# Mutating a minibinder against an Aeromonas transcriptional regulator

The binder covers a mostly helical surface of a transcriptional regulator from Aeromonas, where leucines, a methionine and two tyrosines lie among charged side chains. It is a 68-residue minibinder that meets this surface with two helices.

Target sequence, possibly one domain of the protein: MQDVIDELNEMVRQAGSQAVASDLICQETGYSMPQSTISRLCRGEGKAGLICLTAYALRHALARRAVDDEVPPPDFP

Starting binder: SAARRRLLRRKIRELRPGLPIYEREIEELEEELEEAEEEEEEEIEEDLRILKQFTRYIRRLIAELEAA

Here is the predicted structure of the unmutated complex.
């Protein structure tokens, strides 16, 4: 369980802040997750499944952001 | 779109096995809410809302894949 908590913390750092992580999760899932909830989950204060789902959502959001930054504008009709 | 279907299958493969766990956690949180003090209620209710929304999201992914 601590491994997932550590991964979540690292991904929040990669996002830039808890505020950005909250925005990314909202954009990815359509669901609002407050910064205070992210902070609690980063400390392991929550159900294991909820922590795992949050980490999963952020991982996908970061992967999507990385792809968007690398994709050049399409140039053909 | 084949690429979208492949992405959905991957997500569902990783998420579906956890559904019984998430549903059990919802039940546990509902029980904890009944026994919670005022200071704990808002946090438990927020976690419940988020878990329920995540499971609804997973079920929508499954339905989308099956419709495609």
């Amino acid at each position: 369980m601590q491994d997932v908590i550590d991964e979540l913390n690292e991904m929040v750092r990669q996002a830039g802040s808890q505020a950005v992580a909250s925005d990314l999760i909202c954009q990815e899932t359509g669901y609002s997750m407050p910064q205070s909830t992210i902070s609690r989950l980063c400390r392991g204060e929550g159900k294991a499944g909820l922590i795992c789902l949050t980490a999963y959502a952020l991982r996908h959001a970061l992967a999507r952001r990385a792809v968007d930054d690398e994709v050049p504008p399409p140039d053909f009709p | 779109s084949a690429a979208r279907r492949r992405l959905l299958r991957r997500k569902i493969r990783e998420l579906r096995p956890g559904l019984p766990i998430y549903e059990r956690e919802i039940e546990e949180l509902e029980e904890e809410l009944e026994e919670a003090e005022e200071e704990e209620e808002e946090e438990i209710e927020e976690d419940l809302r988020i878990l329920k929304q995540f499971t609804r999201y997973i079920r929508r992914l499954i339905a989308e894949l099956e419709a495609a």

Nothing here is measured in a lab: all structures and outcomes are computed by a model. Each variant is built on and compared with the reference, the best design so far.

## 1. R10V

With R10V, the binder is about as likely to bind as before, by the model. Neither arginine nor valine makes a lasting target contact from this first-helix position, which may explain the tolerance. The starting design remains the reference.

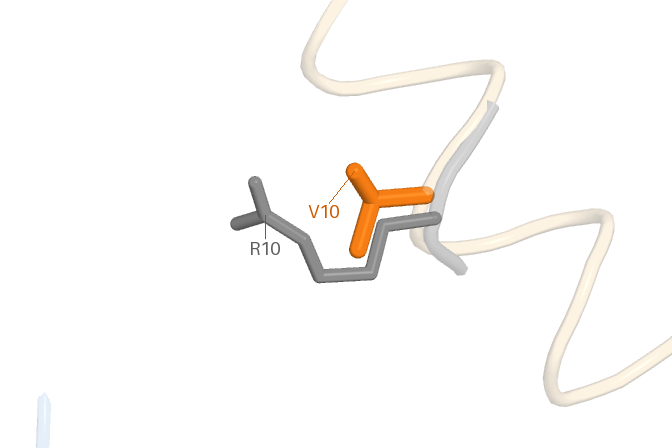
R10V, with no target residue close enough to draw; close-ups show old side chains in gray, new ones in orange and target residues in blue. Here and below, any dashes link polar atoms that lie close in one sampled model; the discussion ignores those that don't recur across predictions.

## 2. Y22D, E43Y

Together, Y22D and E43Y make binding less likely in the model and are dropped. The binder's Tyr22 lies against target Gly49 and Leu53, whereas aspartate reaches only Leu53, plausibly a poor neighbor for a charge. On the second helix, Tyr43 still touches target Arg40 but cannot complement its charge. Either mutation could be responsible.

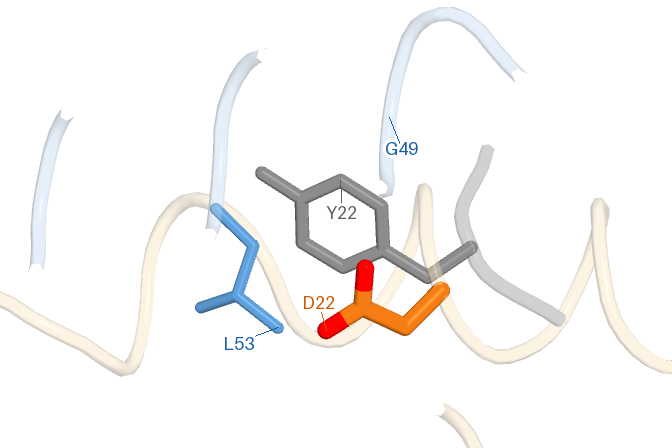
Y22D beside target Gly49 and Leu53.

## 3. E46Q

E46Q leaves the modelled likelihood of binding essentially unchanged and is not kept. Glutamine rests on target Pro34 just as glutamate does, suggesting that this second-helix contact needs no charge.

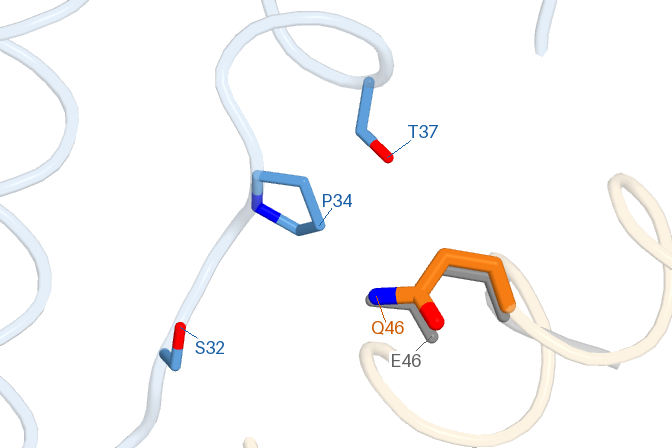
E46Q with target Ser32, Pro34 and Thr37.

## 4. L15A, E25L

The variant carrying L15A and E25L is less likely to bind, by the model, so the reference stands. The binder's Glu25 hydrogen-bonds to the backbone of target Gly49 and Leu50, near the start of a helix, where exposed amide groups suit a carboxylate. Leucine fills the spot without those bonds. Binder Ala15 still touches target Tyr56, with a smaller side chain, and may share the blame.

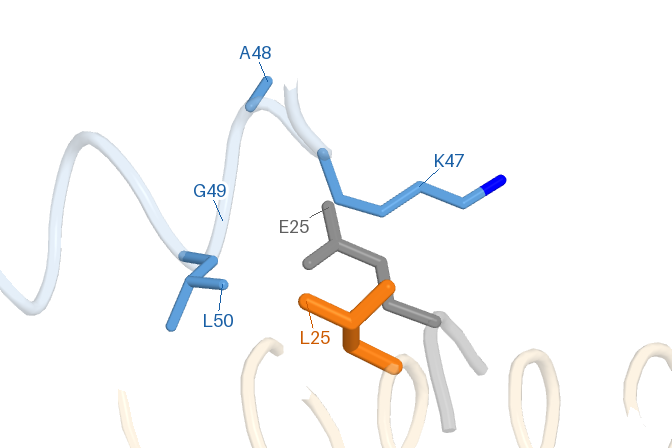
E25L with target Lys47, Ala48, Gly49 and Leu50.

## 5. P17A

P17A makes the binder far more likely to bind, by the model, and becomes the reference. Neither residue has a steady target contact, so the effect is presumably indirect: alanine favors a helix where proline interrupts backbone hydrogen bonding. Elsewhere, binder Phe54 gains target Ile25 but loses Leu50, binder Tyr57 hydrogen-bonds to target Glu28, and binder Glu14 leaves target Tyr56.

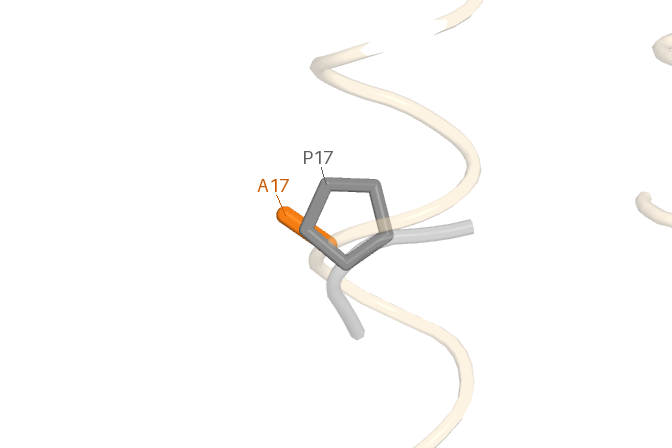
P17A, with no target residue near enough to draw.

## 6. L29Q, D47Y, I50M, L51W

Binding becomes much less likely in the model with L29Q, D47Y, I50M and L51W, and none is kept. The binder's Tyr47 gives up aspartate's salt bridge to target Arg40, and its Gln29 only grazes target Lys47. Binder Met50 trades target Thr37 for Tyr31, while Trp51 spreads over target Gly49, Leu50 and Leu53. The binder shifts on the target, perhaps to accommodate the added bulk.

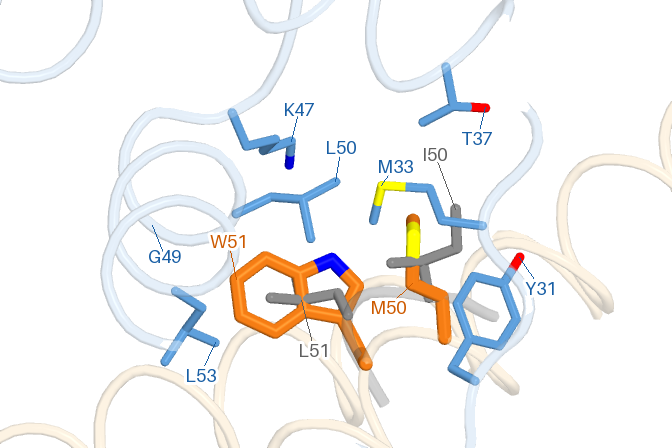
I50M and L51W among target Tyr31, Met33, Thr37, Gly49, Leu50 and Leu53.

## 7. L15Q, E25D, F54W, Y57S

The model rates the combination of L15Q, E25D, F54W and Y57S far less likely to bind, and it is set aside. Binder Ser57 loses tyrosine's hydrogen bond to target Glu28 and its packing on Thr29 and Ala57. Binder Trp54 leaves target Ile25, Tyr31 and Met33 for Tyr56 and Ala57. On the first helix, Asp25 keeps the backbone bonds and Gln15 still meets target Tyr56, so the second-helix mutations are plausible, though unproven, culprits.

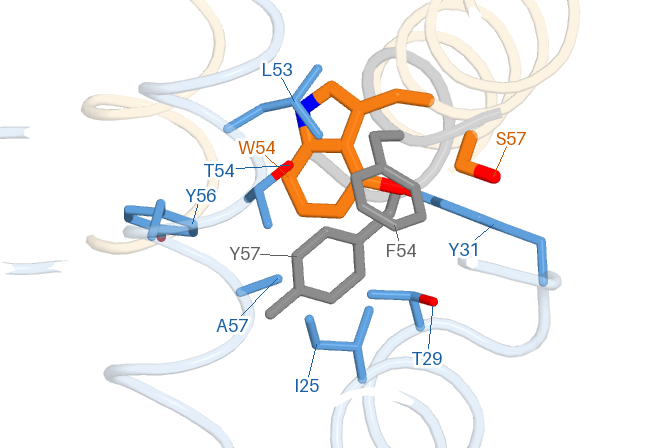
F54W and Y57S with target Ile25, Thr29, Tyr31, Leu53, Tyr56 and Ala57.

## 8. E46D

After E46D, predicted binding is about as likely as for the reference, which stays. The shorter side chain leaves target Pro34 and just brushes Thr37 and Arg40. The proline contact appears dispensable.

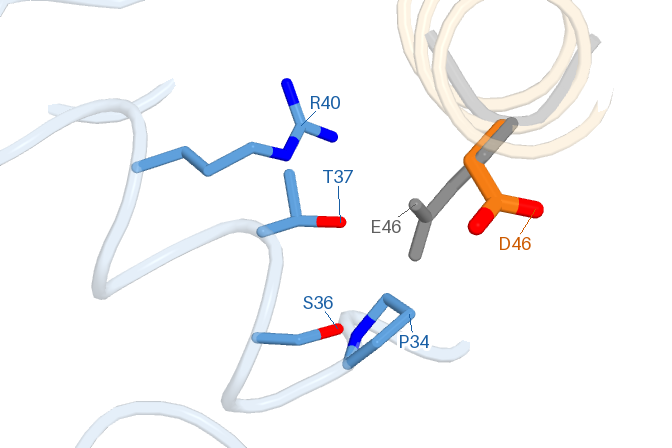
E46D near target Pro34, Ser36, Thr37 and Arg40.

## 9. E25P

E25P alone leaves the binder much less likely to bind, by the model, and is rejected. Proline retains contact with target Lys47 but loses the hydrogen bonds to the Gly49 and Leu50 backbone. It may also distort the binder's first helix, so the lost bonds need not explain everything.

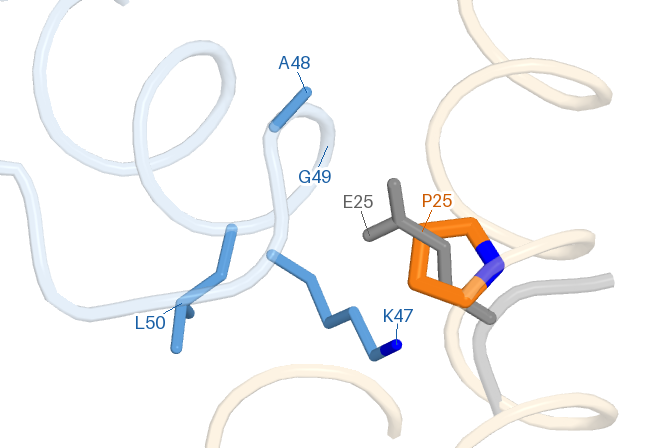
E25P facing target Lys47, Ala48, Gly49 and Leu50.

## 10. L15F, E43V, T55N, L61V

L15F, E43V, T55N and L61V jointly lower the modelled chance of binding and are not carried forward. The binder's Val43 cannot make glutamate's salt bridge with target Arg40, and its Val61 hardly reaches Tyr56, where leucine covers both target Tyr56 and His60. Binder Phe15 keeps the Tyr56 contact, while Asn55 loses a marginal touch on target Leu53. The losses at 43 and 61 seem the likelier causes.

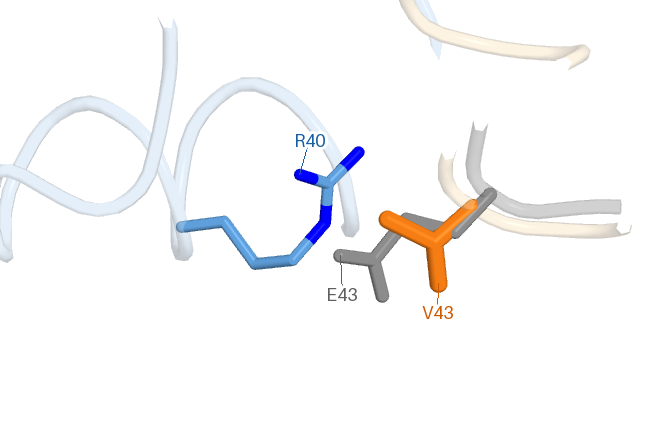
E43V next to target Arg40.

## 11. L15I, E25L, E28Q, L29F

With L15I, E25L, E28Q and L29F, the design is far less likely to bind, by the model, and is discarded. It has no reliable placement on the target, so new contacts cannot be read. In the reference, binder Glu25, Glu28 and Leu29 surround target Lys47, with Glu28 forming a salt bridge. Removing two acids there may undo an anchor.

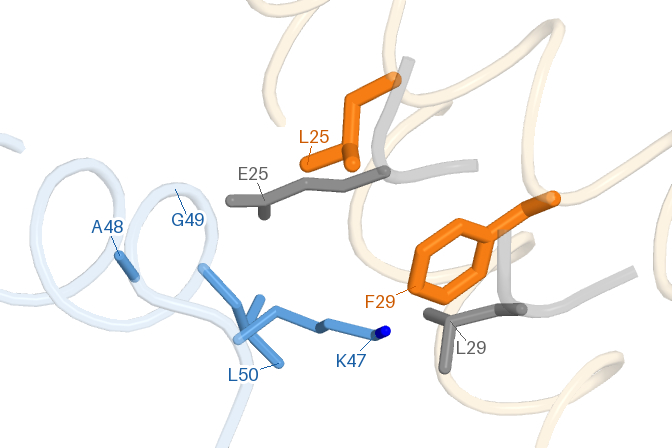
E25L and L29F with target Lys47, Ala48, Gly49 and Leu50.

## 12. Q53R

Q53R makes modelled binding less likely, and the reference holds. Arginine lies against target Tyr31, as glutamine does, and no contact is lost. The contacts do not explain the decline.

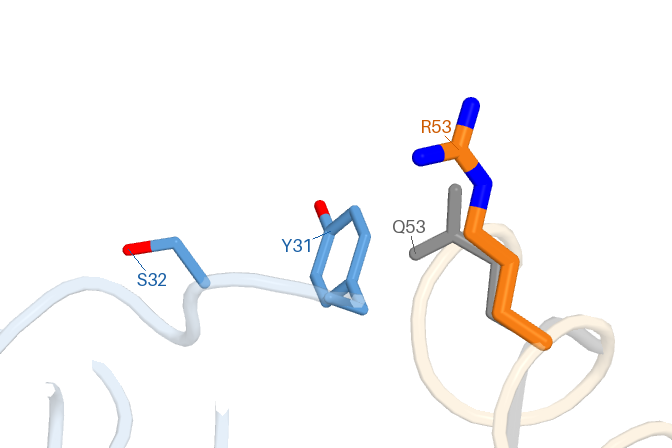
Q53R beside target Tyr31 and Ser32.

## 13. K11Y, Q53L

The pair K11Y and Q53L is more likely to bind, by the model, and gives the new reference. The binder's Lys11 scarcely reaches target Tyr56, but tyrosine packs against Tyr56 and His60 and hydrogen-bonds to the histidine. Binder Glu14 also regains its hydrogen bond to Tyr56. Binder Leu53 keeps the contact with target Tyr31, offering the ring a nonpolar partner. Either mutation or both may help.

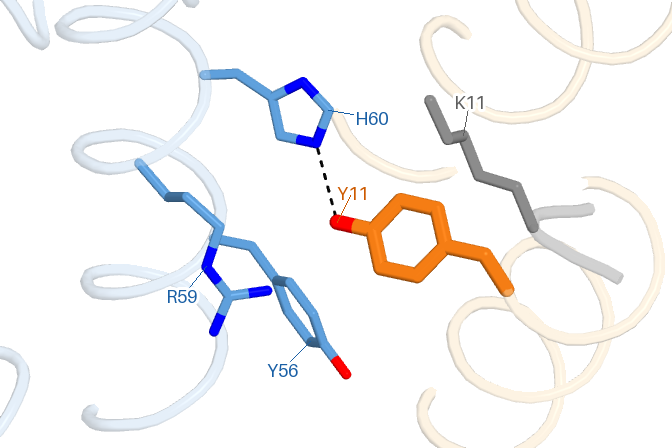
K11Y with target Tyr56, Arg59 and His60.

## 14. R49E, I50A, F54L, Y57W

Binding is more likely in the model with R49E, I50A, F54L and Y57W, and all four enter the reference. The binder's Trp57 hydrogen-bonds to the backbone of target Glu28 and extends tyrosine's packing to Tyr56 and His60. The smaller binder Leu54 keeps only target Thr29 and Leu53, possibly making room for the tryptophan.

Binder Ala50 gives up target Met33 and Thr37, touching Tyr31 and Leu50. Binder Glu49 exchanges arginine's hydrogen bonds to target Ser32 for contact with Tyr31. The gain belongs to the set as a whole.

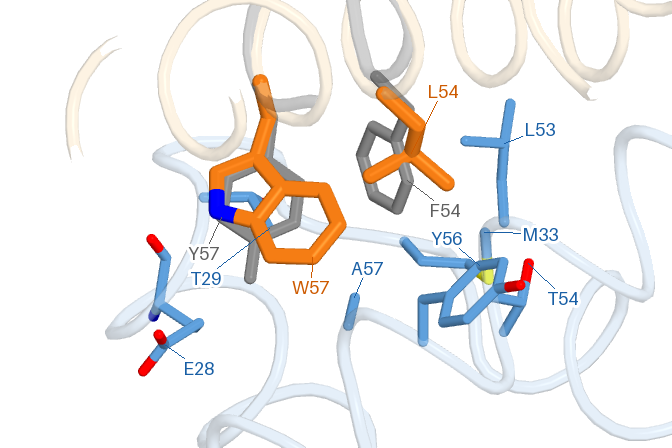
Y57W and F54L with target Glu28, Thr29, Met33, Leu53, Tyr56 and Ala57.

## 15. L15F, L53M, I58W, L61D

Combining L15F, L53M, I58W and L61D yields a variant much less likely to bind, by the model, so none is retained. Binder Asp61 replaces leucine's packing on target His60 with a negative charge near target Glu28, probably a repulsive pairing. Binder Phe15 loses target Tyr56, and Tyr11 loses its bond to His60. The binder's Met53 and Trp58 keep their predecessors' partners.

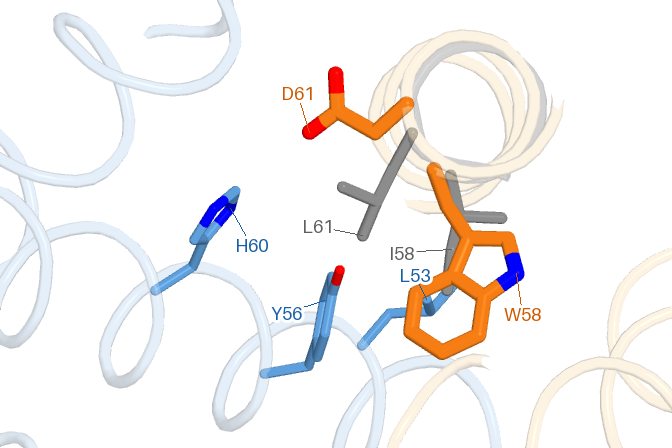
I58W and L61D with target Leu53, Tyr56 and His60.

## 16. Y11I, A50T

By the model, Y11I with A50T is less likely to bind, and the reference is unchanged. Binder Ile11 loses tyrosine's contacts with target Tyr56 and His60. Binder Thr50 adds a hydrogen bond to target Tyr31 and packing on Met33, apparently too little to compensate, though its own effect is unknown.

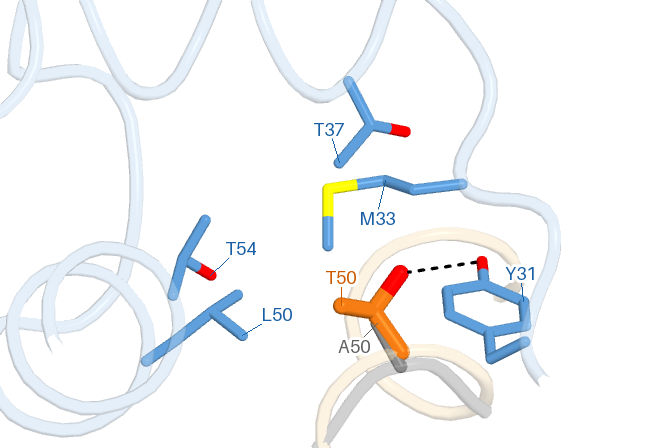
A50T among target Tyr31, Met33, Thr37, Leu50 and Thr54.

## 17. Y11Q, E25L, L51V, L54I

Y11Q, E25L, L51V and L54I reduce the predicted likelihood of binding and are not adopted. Binder Gln11 hydrogen-bonds to target Tyr56 but lacks the ring's packing and the His60 bond. Binder Leu25 forfeits hydrogen bonds to the backbone of target Ala48, Gly49 and Leu50. The binder's Val51 adds target Leu53, while its Ile54 loses target Thr29. The changes at 11 and 25 fit earlier declines but are not isolated here.

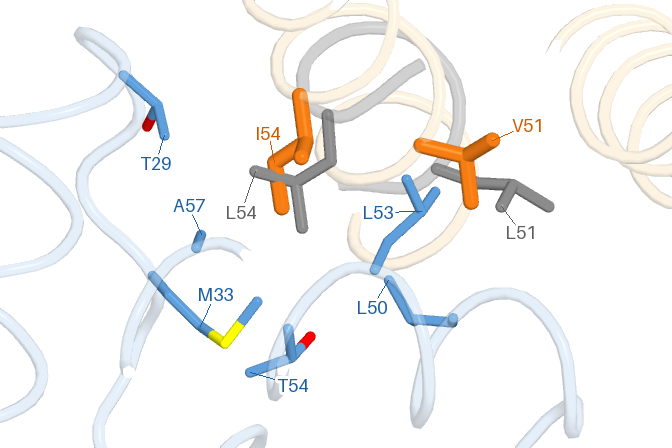
L54I and L51V with target Thr29, Met33, Leu50, Leu53, Thr54 and Ala57.

## The final design and what the target favors

The best design is variant 14, carrying K11Y, P17A, R49E, I50A, Q53L, F54L and Y57W. By the model, it is far more likely to bind than the start, and its interface is predicted with confidence.

Final binder: SAARRRLLRRYIRELRAGLPIYEREIEELEEELEEAEEEEEEEIEEDLEALKLLTRWIRRLIAELEAA

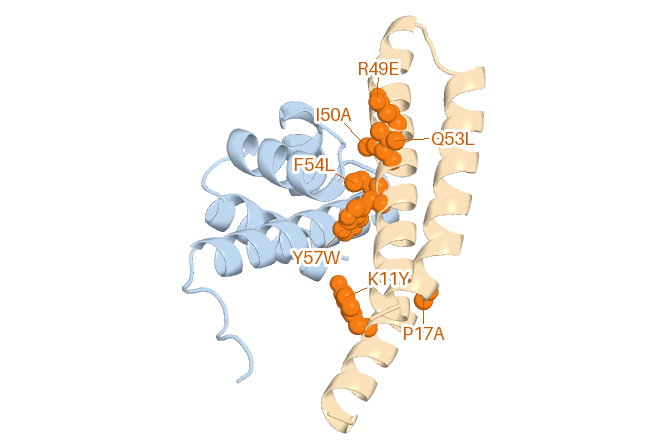
The final complex, with the target in pale blue, the binder in pale orange and side chains that differ from the start as orange spheres.

The predictions favor a nonpolar center with acidic anchors. Binder Tyr22, Leu51, Leu54 and Ile58 cover the patch around target Leu50 and Leu53. Aromatic rings at binder positions 11 and 57, supported by leucines at 15 and 61, engage target Tyr56 and His60, while a small residue at 50 and leucine at 53 meet target Tyr31.

Binder Glu25 suits the target backbone at Ala48 to Leu50, and every variant replacing it fares worse. Binder Glu28 and Glu32 pair with target Lys47, and binder Glu43 and Asp47 with target Arg40. Binder positions 10 and 46 tolerate the substitutions tried.

Single mutations argue against proline at binder position 17 or 25 and arginine at 53. With less certainty, since the evidence comes from combinations, the predictions also disfavor removing the acidic anchors, losing the rings at 11 or 57, crowding 51 or 54 with tryptophan, and placing an acid at 61 near target Glu28.